A lone tryptophan, flat and bulky, marks the site on the protein ApaG considered here, a surface made mostly of β-strands and dotted with arginines. Its partner is a 93-residue minibinder.

The target sequence is: MPNQSGASAARGGRLGSGCGGRPRRDHHEPVSIQRIGEDQLFAGTIRPERRQYAFAYTLTIRNTGQVAAQLIARHWIITDSENQVQEVKGLGVVGHQPLLQPGEQFEYTSWAVIATPVGTMRGAYFCVAEDGERFEAPVDEFALHMPRTLH

The starting binder is: MAKAYYQESPIFPGEEEITFVNLPGDEGRHVTAYVKREPDGSLQLYIEVYTRPPDVSDGREIRFSDLSPEVREAIRRRFEEAGLDVELLRLVD

Predicted structure:
């Protein structure tokens, strides 16, 4: 898995509906939320002279556990290719704290600005299960990079 | 040193961002409020907290008192919900 570095996050977007297959095997953990599918990444405003490389990204999360759980907050760690790190914390995602039943999904688009044309994001969602149990749903690192150029 | 900046959302036309930089407290306390109006006129607002100042070079400096009373109250509520001291907003009034 490629590792890349460094960013600051700016802003969330609006979600669309998502579809995803279930994992090949059932989780036997009662509480679990996972990011599924590929991230969708779009270049936003690019101003190299200001060291600004903006990216929009779409994430889908799914309750892969056995009980309902609500996403309460998120924590992003964004690293640019010069190893500068920005952390972003906020309640919900793009203004929502979705309550997900087992198998339900939530898709949203957000926005990040980093100082280099390549970087990475990773983090976690902080969730509460219907019985009050707090848990983290880690988000594996994914790349922020310039889109490929047309022919 | 605390300042507030206004800009239109770079992603969603018609939506707005208000960023507060250098609020005192824990190191790296910077906050962006995202502002949206629903078709029925209702206000949707949420905040994010950053450890490093977000890029505000596209924004214009404003005072908190330049915002409408409805937006100011929504920001205060989100500060309270996030455990942030609402009195910090007086630094950018």
């Amino acid at each position: 898995m490629p590792n890349q570095s460094g960013a600051s996050a700016a802003r969330g977007g609006r979600l669309g509906s998502g579809c995803g297959g279930r994992p090949r095997r059932d989780h036997h953990e009662p509480v679990s939320i996972q990011r599924i599918g590929e991230d969708q990444l779009f270049a936003g405003t690019i101003r190299p002279e200001r060291r600004q490389y903006a990216f929009a990204y779409t994430l889908t999360i799914r309750n892969t556990g056995q009980v309902a759980a609500q996403l309460i907050a998120r924590h992003w760690i964004i690293t640019d290719s010069e190893n500068q790190v920005q952390e972003v914390k906020g309640l919900g995602v793009v203004g929502h704290q979705p309550l997900l039943q087992p198998g339900e999904q939530f898709e949203y688009t957000s926005w990040a600005v980093i100082a280099t044309p390549v970087g990475t994001m990773r983090g976690a969602y902080f969730c509460v299960a219907e019985d009050g149990e707090r848990f983290e749903a880690p988000v594996d690192e994914f790349a922020l990079h310039m889109p490929r150029t047309l022919h | 040193m605390a300042k507030a900046y206004y800009q239109e959302s770079p992603i969603f036309p018609g939506e707005e961002e208000i960023t507060f930089v250098n609020l005192p407290g824990d190191e790296g306390r910077h906050v962006t409020a995202y502002v949206k109006r629903e078709p029925d006129g209702s206000l949707q607002l949420y905040i994010e907290v950053y450890t490093r100042p977000p890029d505000v070079s596209d924004g214009r400096e404003i005072r908190f008192s330049d915002l409408s009373p409805e937006v100011r109250e929504a920001i205060r509520r989100r500060f309270e919900e996030a455990g942030l001291d609402v009195e910090l907003l007086r630094l950018v009034d």

Every gain, loss and tie below is a computed estimate, as is every structure; none is measured. Each mutant is made from the best design so far, the current lead, and compared with it.

## Mutant 1: a charge on strand 3

The starting binder has no reliable placement on ApaG, so its K36, on strand 3, has no contacts to assign. What does the charge reversal K36→D do?

The mutant ranks better and becomes the current lead. D36 makes no lasting contact with the target, so contacts do not explain the gain, though a more negative binder may suit an arginine-rich surface.

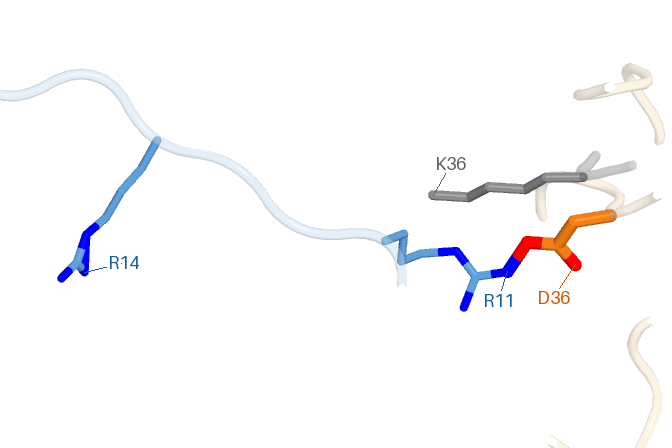
K36→D with target R11 and R14, showing the old side chain in gray, the new one in orange and target residues in blue. These views use one predicted model apiece and draw its polar contacts as dashes; the text follows the consensus of the predictions, so the two can differ.

## Mutant 2: along strand 4

On the binder's strand 4, Y46 rests against target V94 and G95, while E48 lies against target R74 and V88 and forms a salt bridge with that arginine. In the following loop, R52 has a backbone hydrogen bond to target Q86. How do Y46→R, E48→G and R52→L fare together?

Predicted binding is far weaker, and the binder has no dependable position. Glycine cannot form the salt bridge and tends to loosen strands, but any of the three mutations could contribute.

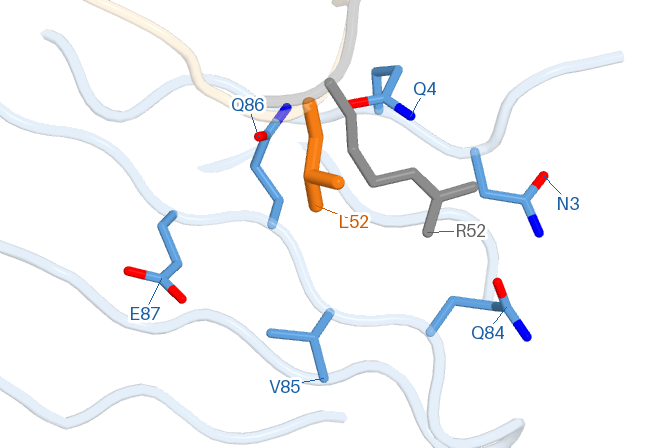
R52→L, overlaid on the earlier pose, with target Q84, V85, Q86 and E87.

## Mutant 3: tyrosine to threonine

Binder Y50, on strand 4, lies against target Q86 and V88. What follows from Y50→T?

The modelled interface deteriorates sharply, leaving no trustworthy pose. Threonine suits strands and keeps a hydroxyl, but is probably too short to cover the surface beneath the tyrosine ring.

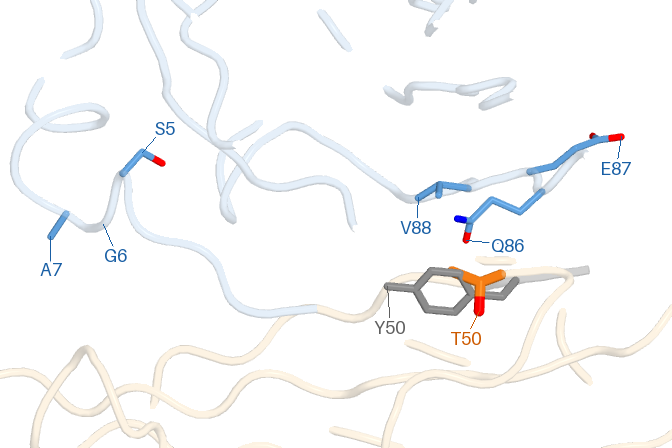
Y50→T beside target Q86, E87 and V88.

## Mutant 4: tryptophan at 48

Binder E48 touches target V88 and pairs with target R74. What happens with E48→W alone?

The mutant is predicted to bind far worse and cannot be placed reliably. Tryptophan can stack against arginine, but that apparently does not replace the attraction of an opposite charge here.

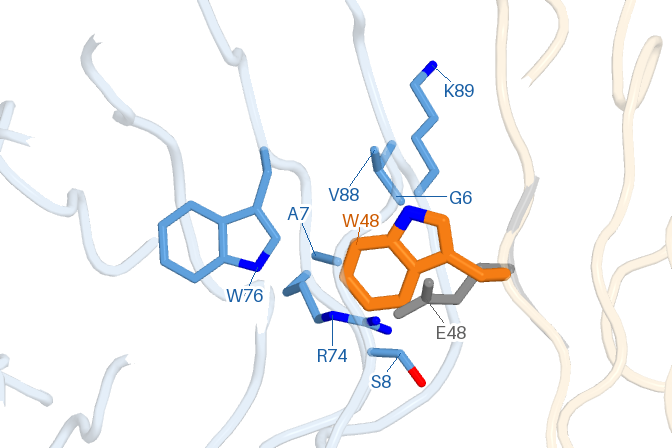
E48→W, overlaid on the earlier pose, with target R74, W76 and V88.

## Mutant 5: phenylalanine at 48

How does a smaller ring, E48→F, fare in place of the same glutamate against target R74 and V88?

It too ranks far worse than the current lead, with no settled pose. Both rings remove the carboxylate, which suggests that the lost salt bridge matters, although bulk may also count.

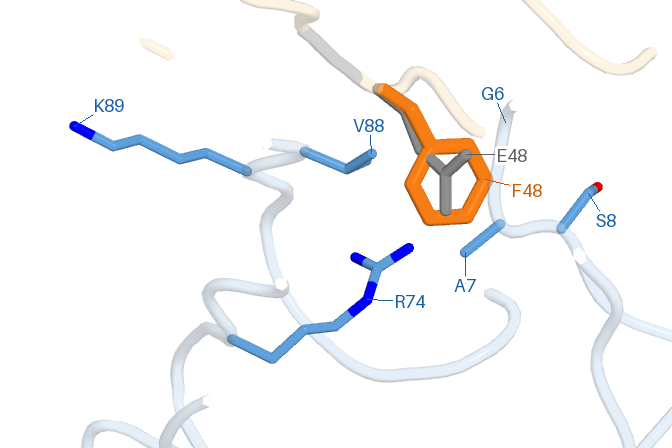
E48→F, overlaid on the earlier pose, with target R74, V88 and K89.

## Mutant 6: an amide on the helix

Binder E81, on helix 1, only grazes target L91. What does E81→Q do?

Predicted binding is weaker, and the placement becomes uncertain. So faint a contact explains little; the loss of negative charge is one possible cause.

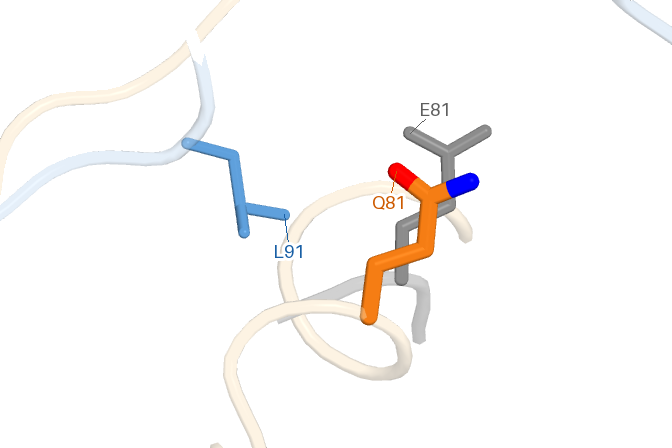
E81→Q near target L91.

## Mutant 7: a branch on the helix

The neighbouring binder residue, A82, also just brushes target L91. What is the effect of A82→V?

The mutant ranks worse and has no clear pose. Valine's branched side chain suits helices less well than alanine's, so the cost may lie within the binder's own fold.

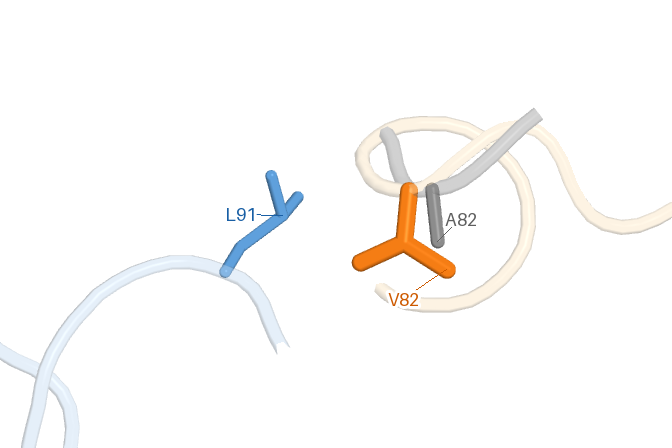
A82→V, overlaid on the earlier pose, with target L91.

## Mutant 8: three rings

Binder D36 and loop residue P53 have no steady partners on the target, while R52 makes its backbone hydrogen bond to target Q86. What comes of D36→W, R52→H and P53→W?

Predicted binding falls steeply, and no reliable arrangement emerges. The mutant gives up the helpful aspartate and may reshape the loop beside target Q86, but these effects cannot be separated.

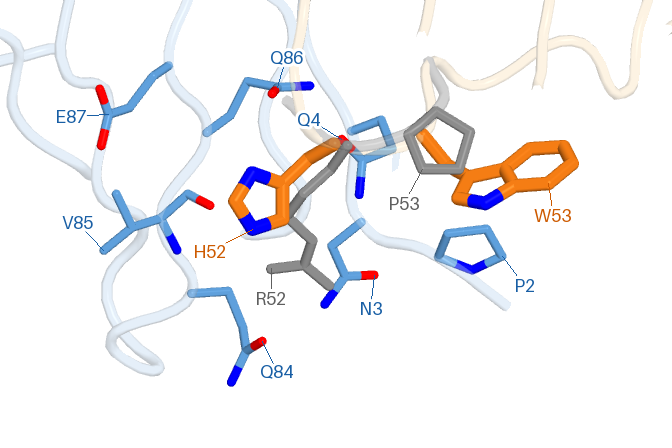
R52→H and P53→W, overlaid on the earlier pose, with target Q4, Q84 and Q86.

## Mutant 9: a loop and a strand

The binder's loop residues I11 and F12 both lean on target W111, and its E48 meets target R74 and V88. How do I11→D, F12→W and E48→Q perform?

This combination ranks far worse, with its position unresolved. Glutamine keeps glutamate's shape without its charge, which fits a need for the salt bridge, though the loop mutations may share the blame.

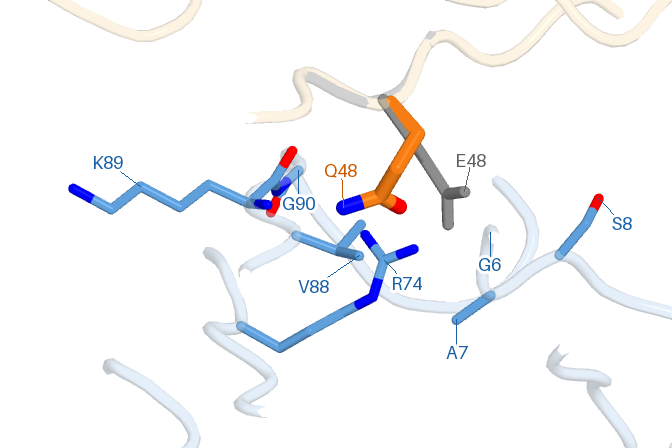
E48→Q, overlaid on the earlier pose, with target R74, V88 and K89.

## Mutant 10: glutamate at 49

Binder V49, on strand 4, shares a backbone-to-backbone hydrogen bond with target K89. What does V49→E change?

The modelled interface improves greatly, and this mutant becomes the current lead. E49 keeps the backbone bond as the pose shifts. Binder F12 now touches target S8, while binder E15 and Y34 hydrogen-bond to the backbones of target A10 and S5, respectively. Attraction to the nearby lysine may help, although no salt bridge to it is modelled.

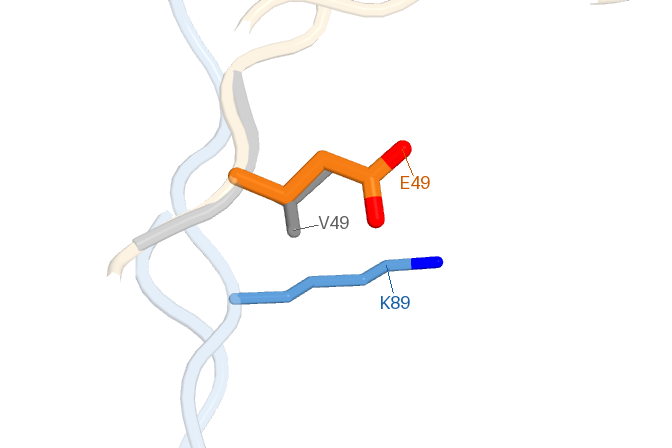
V49→E beside target K89.

## Mutant 11: strand 4 and beyond

Binder E48 now touches target G6 as well as R74 and V88. Binder Y50 contacts target Q4, S5, Q86 and V88, hydrogen-bonding to the S5 backbone, and the binder's loop residue P54 meets target Q4. What results from E48→W, Y50→H and P54→T?

The mutant is predicted to bind far worse and lacks a credible pose. E48→W was damaging alone in an earlier lead, so it may be enough to explain this loss.

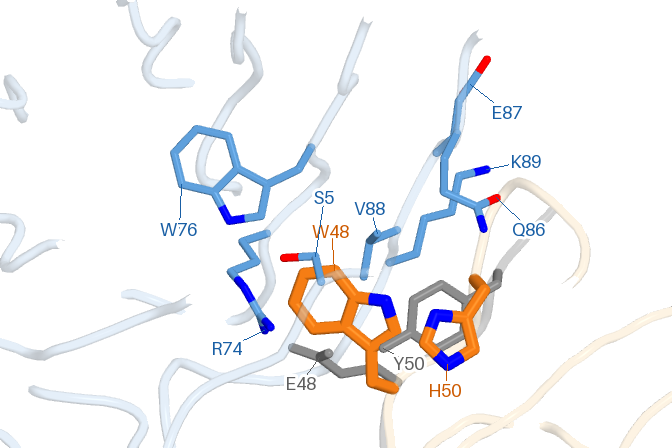
E48→W and Y50→H, overlaid on the earlier pose, with target S5, R74, Q86 and V88.

## Mutant 12: lysine at 11

The binder's loop residue I11 sits against target W111. What does I11→K do?

Predicted binding is about the same, and the current lead stays. K11 still lies against the tryptophan and adds a backbone hydrogen bond to it, but the pose shifts and the contacts of binder F12, E15 and Y34 with target S8, A10 and S5 disappear. Lysine's long hydrocarbon stem probably stands in for isoleucine, with gains and losses roughly cancelling.

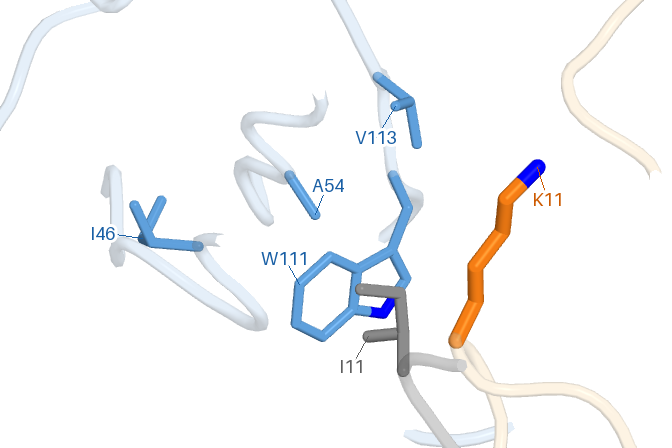
I11→K with target A54, W111 and V113.

## Mutant 13: lysine in company

Binder I11 touches target W111, whereas G28, in a binder loop, and L45, on strand 4, have no regular target contact. How do I11→K, G28→F and L45→V fare together?

Predicted binding is stronger, and all three mutations pass into the current lead. K11 behaves as before, the same contacts with target S8, A10 and S5 go, and neither F28 nor V45 steadily touches the target. In this shifted pose, however, binder E15 and Y46 settle against target R11, with E15 forming a salt bridge. Since I11→K alone is neutral, one or both of its companions probably help indirectly, perhaps by adjusting the fold.

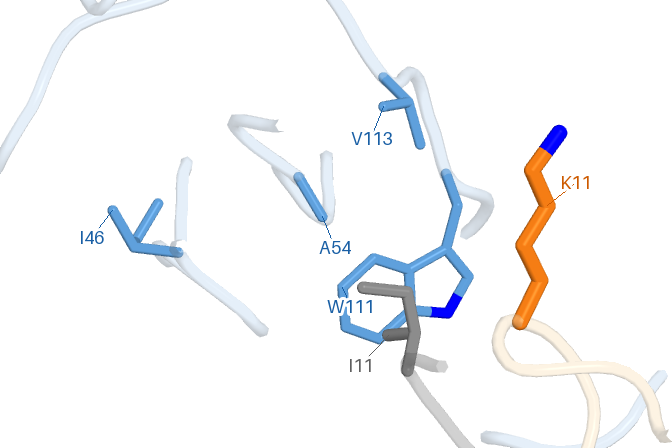
I11→K in the triple mutant, with target I46, A54, W111 and V113.

## Mutant 14: two loops

Binder F12 lies against target A10 and R11, and binder E15 pairs with that arginine. Binder T51 hydrogen-bonds to target Q86 and E87 and rests on the latter. What do F12→E, E15→M and T51→S bring?

The modelled interface deteriorates. S51 retains threonine's contacts, but E12 and M15 hold none. The pose shifts, costing the backbone bond from binder K11 to target W111 and the packing of binder Y46 and R52 against target R11 and Q86. The mutations at 12 and 15 are the likelier causes, though neither is isolated.

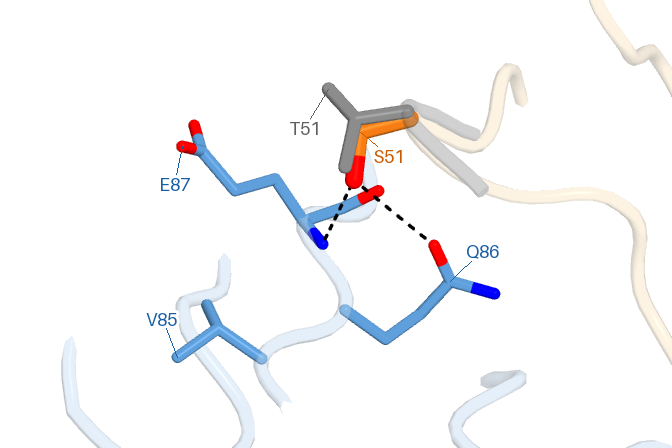
T51→S beside target V85, Q86 and E87.

## Mutant 15: glycine in the helix

Binder A74, on helix 1, has no persistent contact with the target. What follows from A74→G?

The ranking is essentially unchanged, and the mutation is not kept. G74 also lacks a steady partner. As the pose shifts, binder Y46 gains target V94, while binder F12 and E15 stop packing against target R11, suggesting some leeway in how that arginine is held.

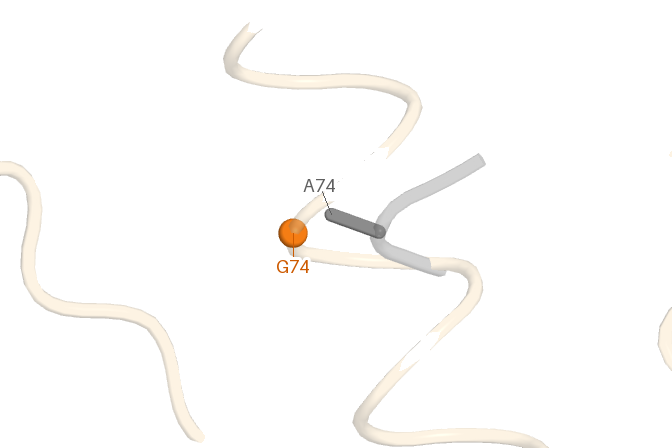
A74→G, with no target residue close enough to draw.

## Mutant 16: asparagine at 12

Binder F12 covers target A10 and R11 from its loop. How does F12→N fare?

The mutant ranks far worse. N12 finds no stable contact, and the shifted pose loses both binder K11's backbone bond to target W111 and binder E15's packing and salt bridge with target R11. The ring probably positions the whole loop, a job for which polar asparagine, like glutamate earlier, seems poorly suited.

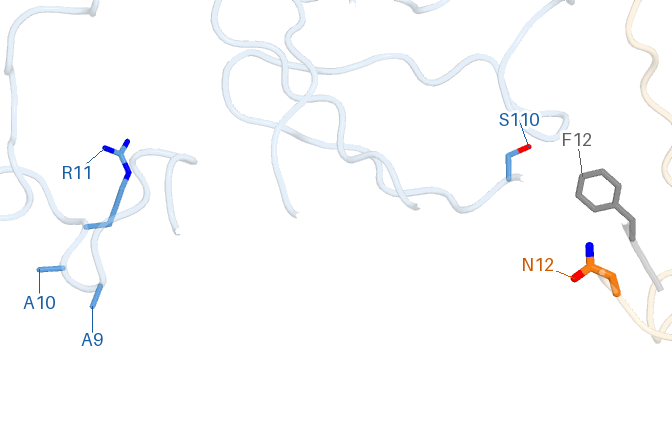
F12→N with target A9, A10, R11 and S110.

## Mutant 17: three charged residues

Binder K11 meets target W111, binder E15 pairs with target R11, and binder R52 touches and hydrogen-bonds to target Q86. What happens with K11→F, E15→Y and R52→M?

Predicted binding is far weaker, and the binder adopts a different pose. F11 lies against target T45, Q52, A54 and V113, Y15 has no steady contact, and M52 touches target Q86 without the backbone bond. The new packing apparently cannot repay the lost polar interactions, though no single mutation can be blamed.

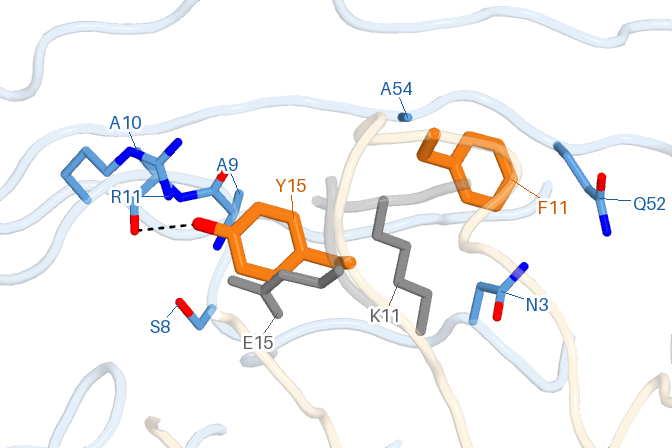
K11→F and E15→Y, with the old binder overlaid on the new pose, near target A10, R11, Q52 and A54.

## Mutant 18: valine at 15

The binder's loop residue E15 lies against target R11 and forms a salt bridge with it. What does E15→V do alone?

The modelled interface deteriorates severely, and the binder can no longer be placed with confidence. Valine, like methionine and tyrosine before it, lacks the negative charge, so the salt bridge is the likely missing piece.

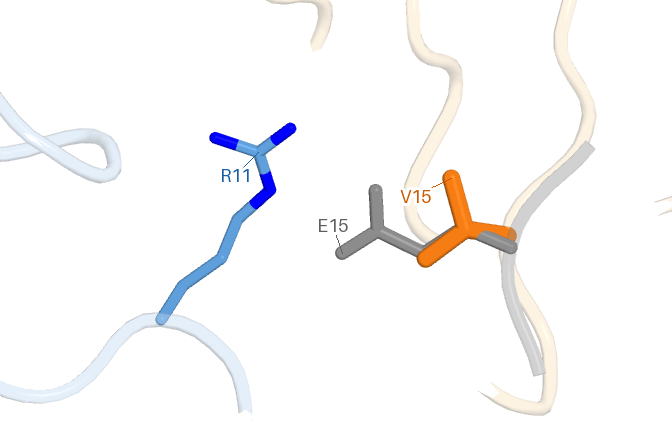
E15→V, overlaid on the earlier pose, with target R11.

## What ApaG wants from a binder

The best design is mutant 13, carrying I11→K, G28→F, K36→D, L45→V and V49→E. It ranks far better than the start and has a confidently predicted interface.

Its sequence is: MAKAYYQESPKFPGEEEITFVNLPGDEFRHVTAYVDREPDGSLQVYIEEYTRPPDVSDGREIRFSDLSPEVREAIRRRFEEAGLDVELLRLVD

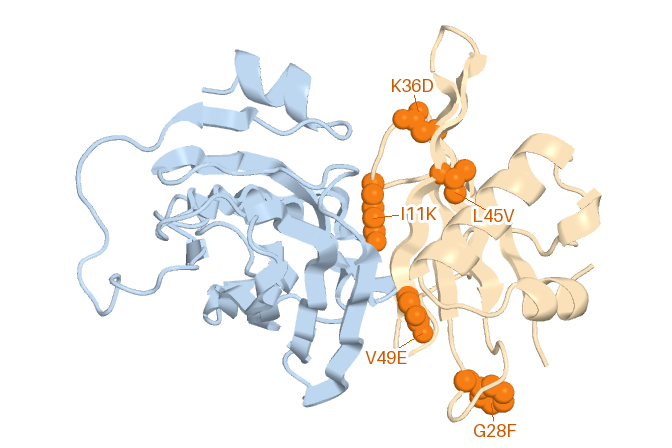
The final complex, with the target pale blue, the binder pale orange and side chains that differ from the start as orange spheres.

The predictions favor a binder whose strand 4 and following loop pair with the target's strand, through backbone hydrogen bonds from positions 49, 51 and 52 to target K89, E87 and Q86. Along this stretch they favor glutamate at 48 for target R74, glutamate over valine at 49, and tyrosine at 50 to cover target Q86 and V88.

In the binder's other contact loop, they favor phenylalanine at 12 and glutamate at 15 against target R11, which binder Y34 and Y46 also touch. Position 11 accepts isoleucine or lysine against target W111. Acidic residues are also preferred at binder positions 36 and 81. Binder D55 hydrogen-bonds to target Q52, and binder D58 forms salt bridges with target R47 and R50, although no mutant tests either.

The changes to avoid, by these predictions, are removing the charge at 48 or 15, trading the ring at 12 or 50 for a small polar group, and placing valine at helix position 82.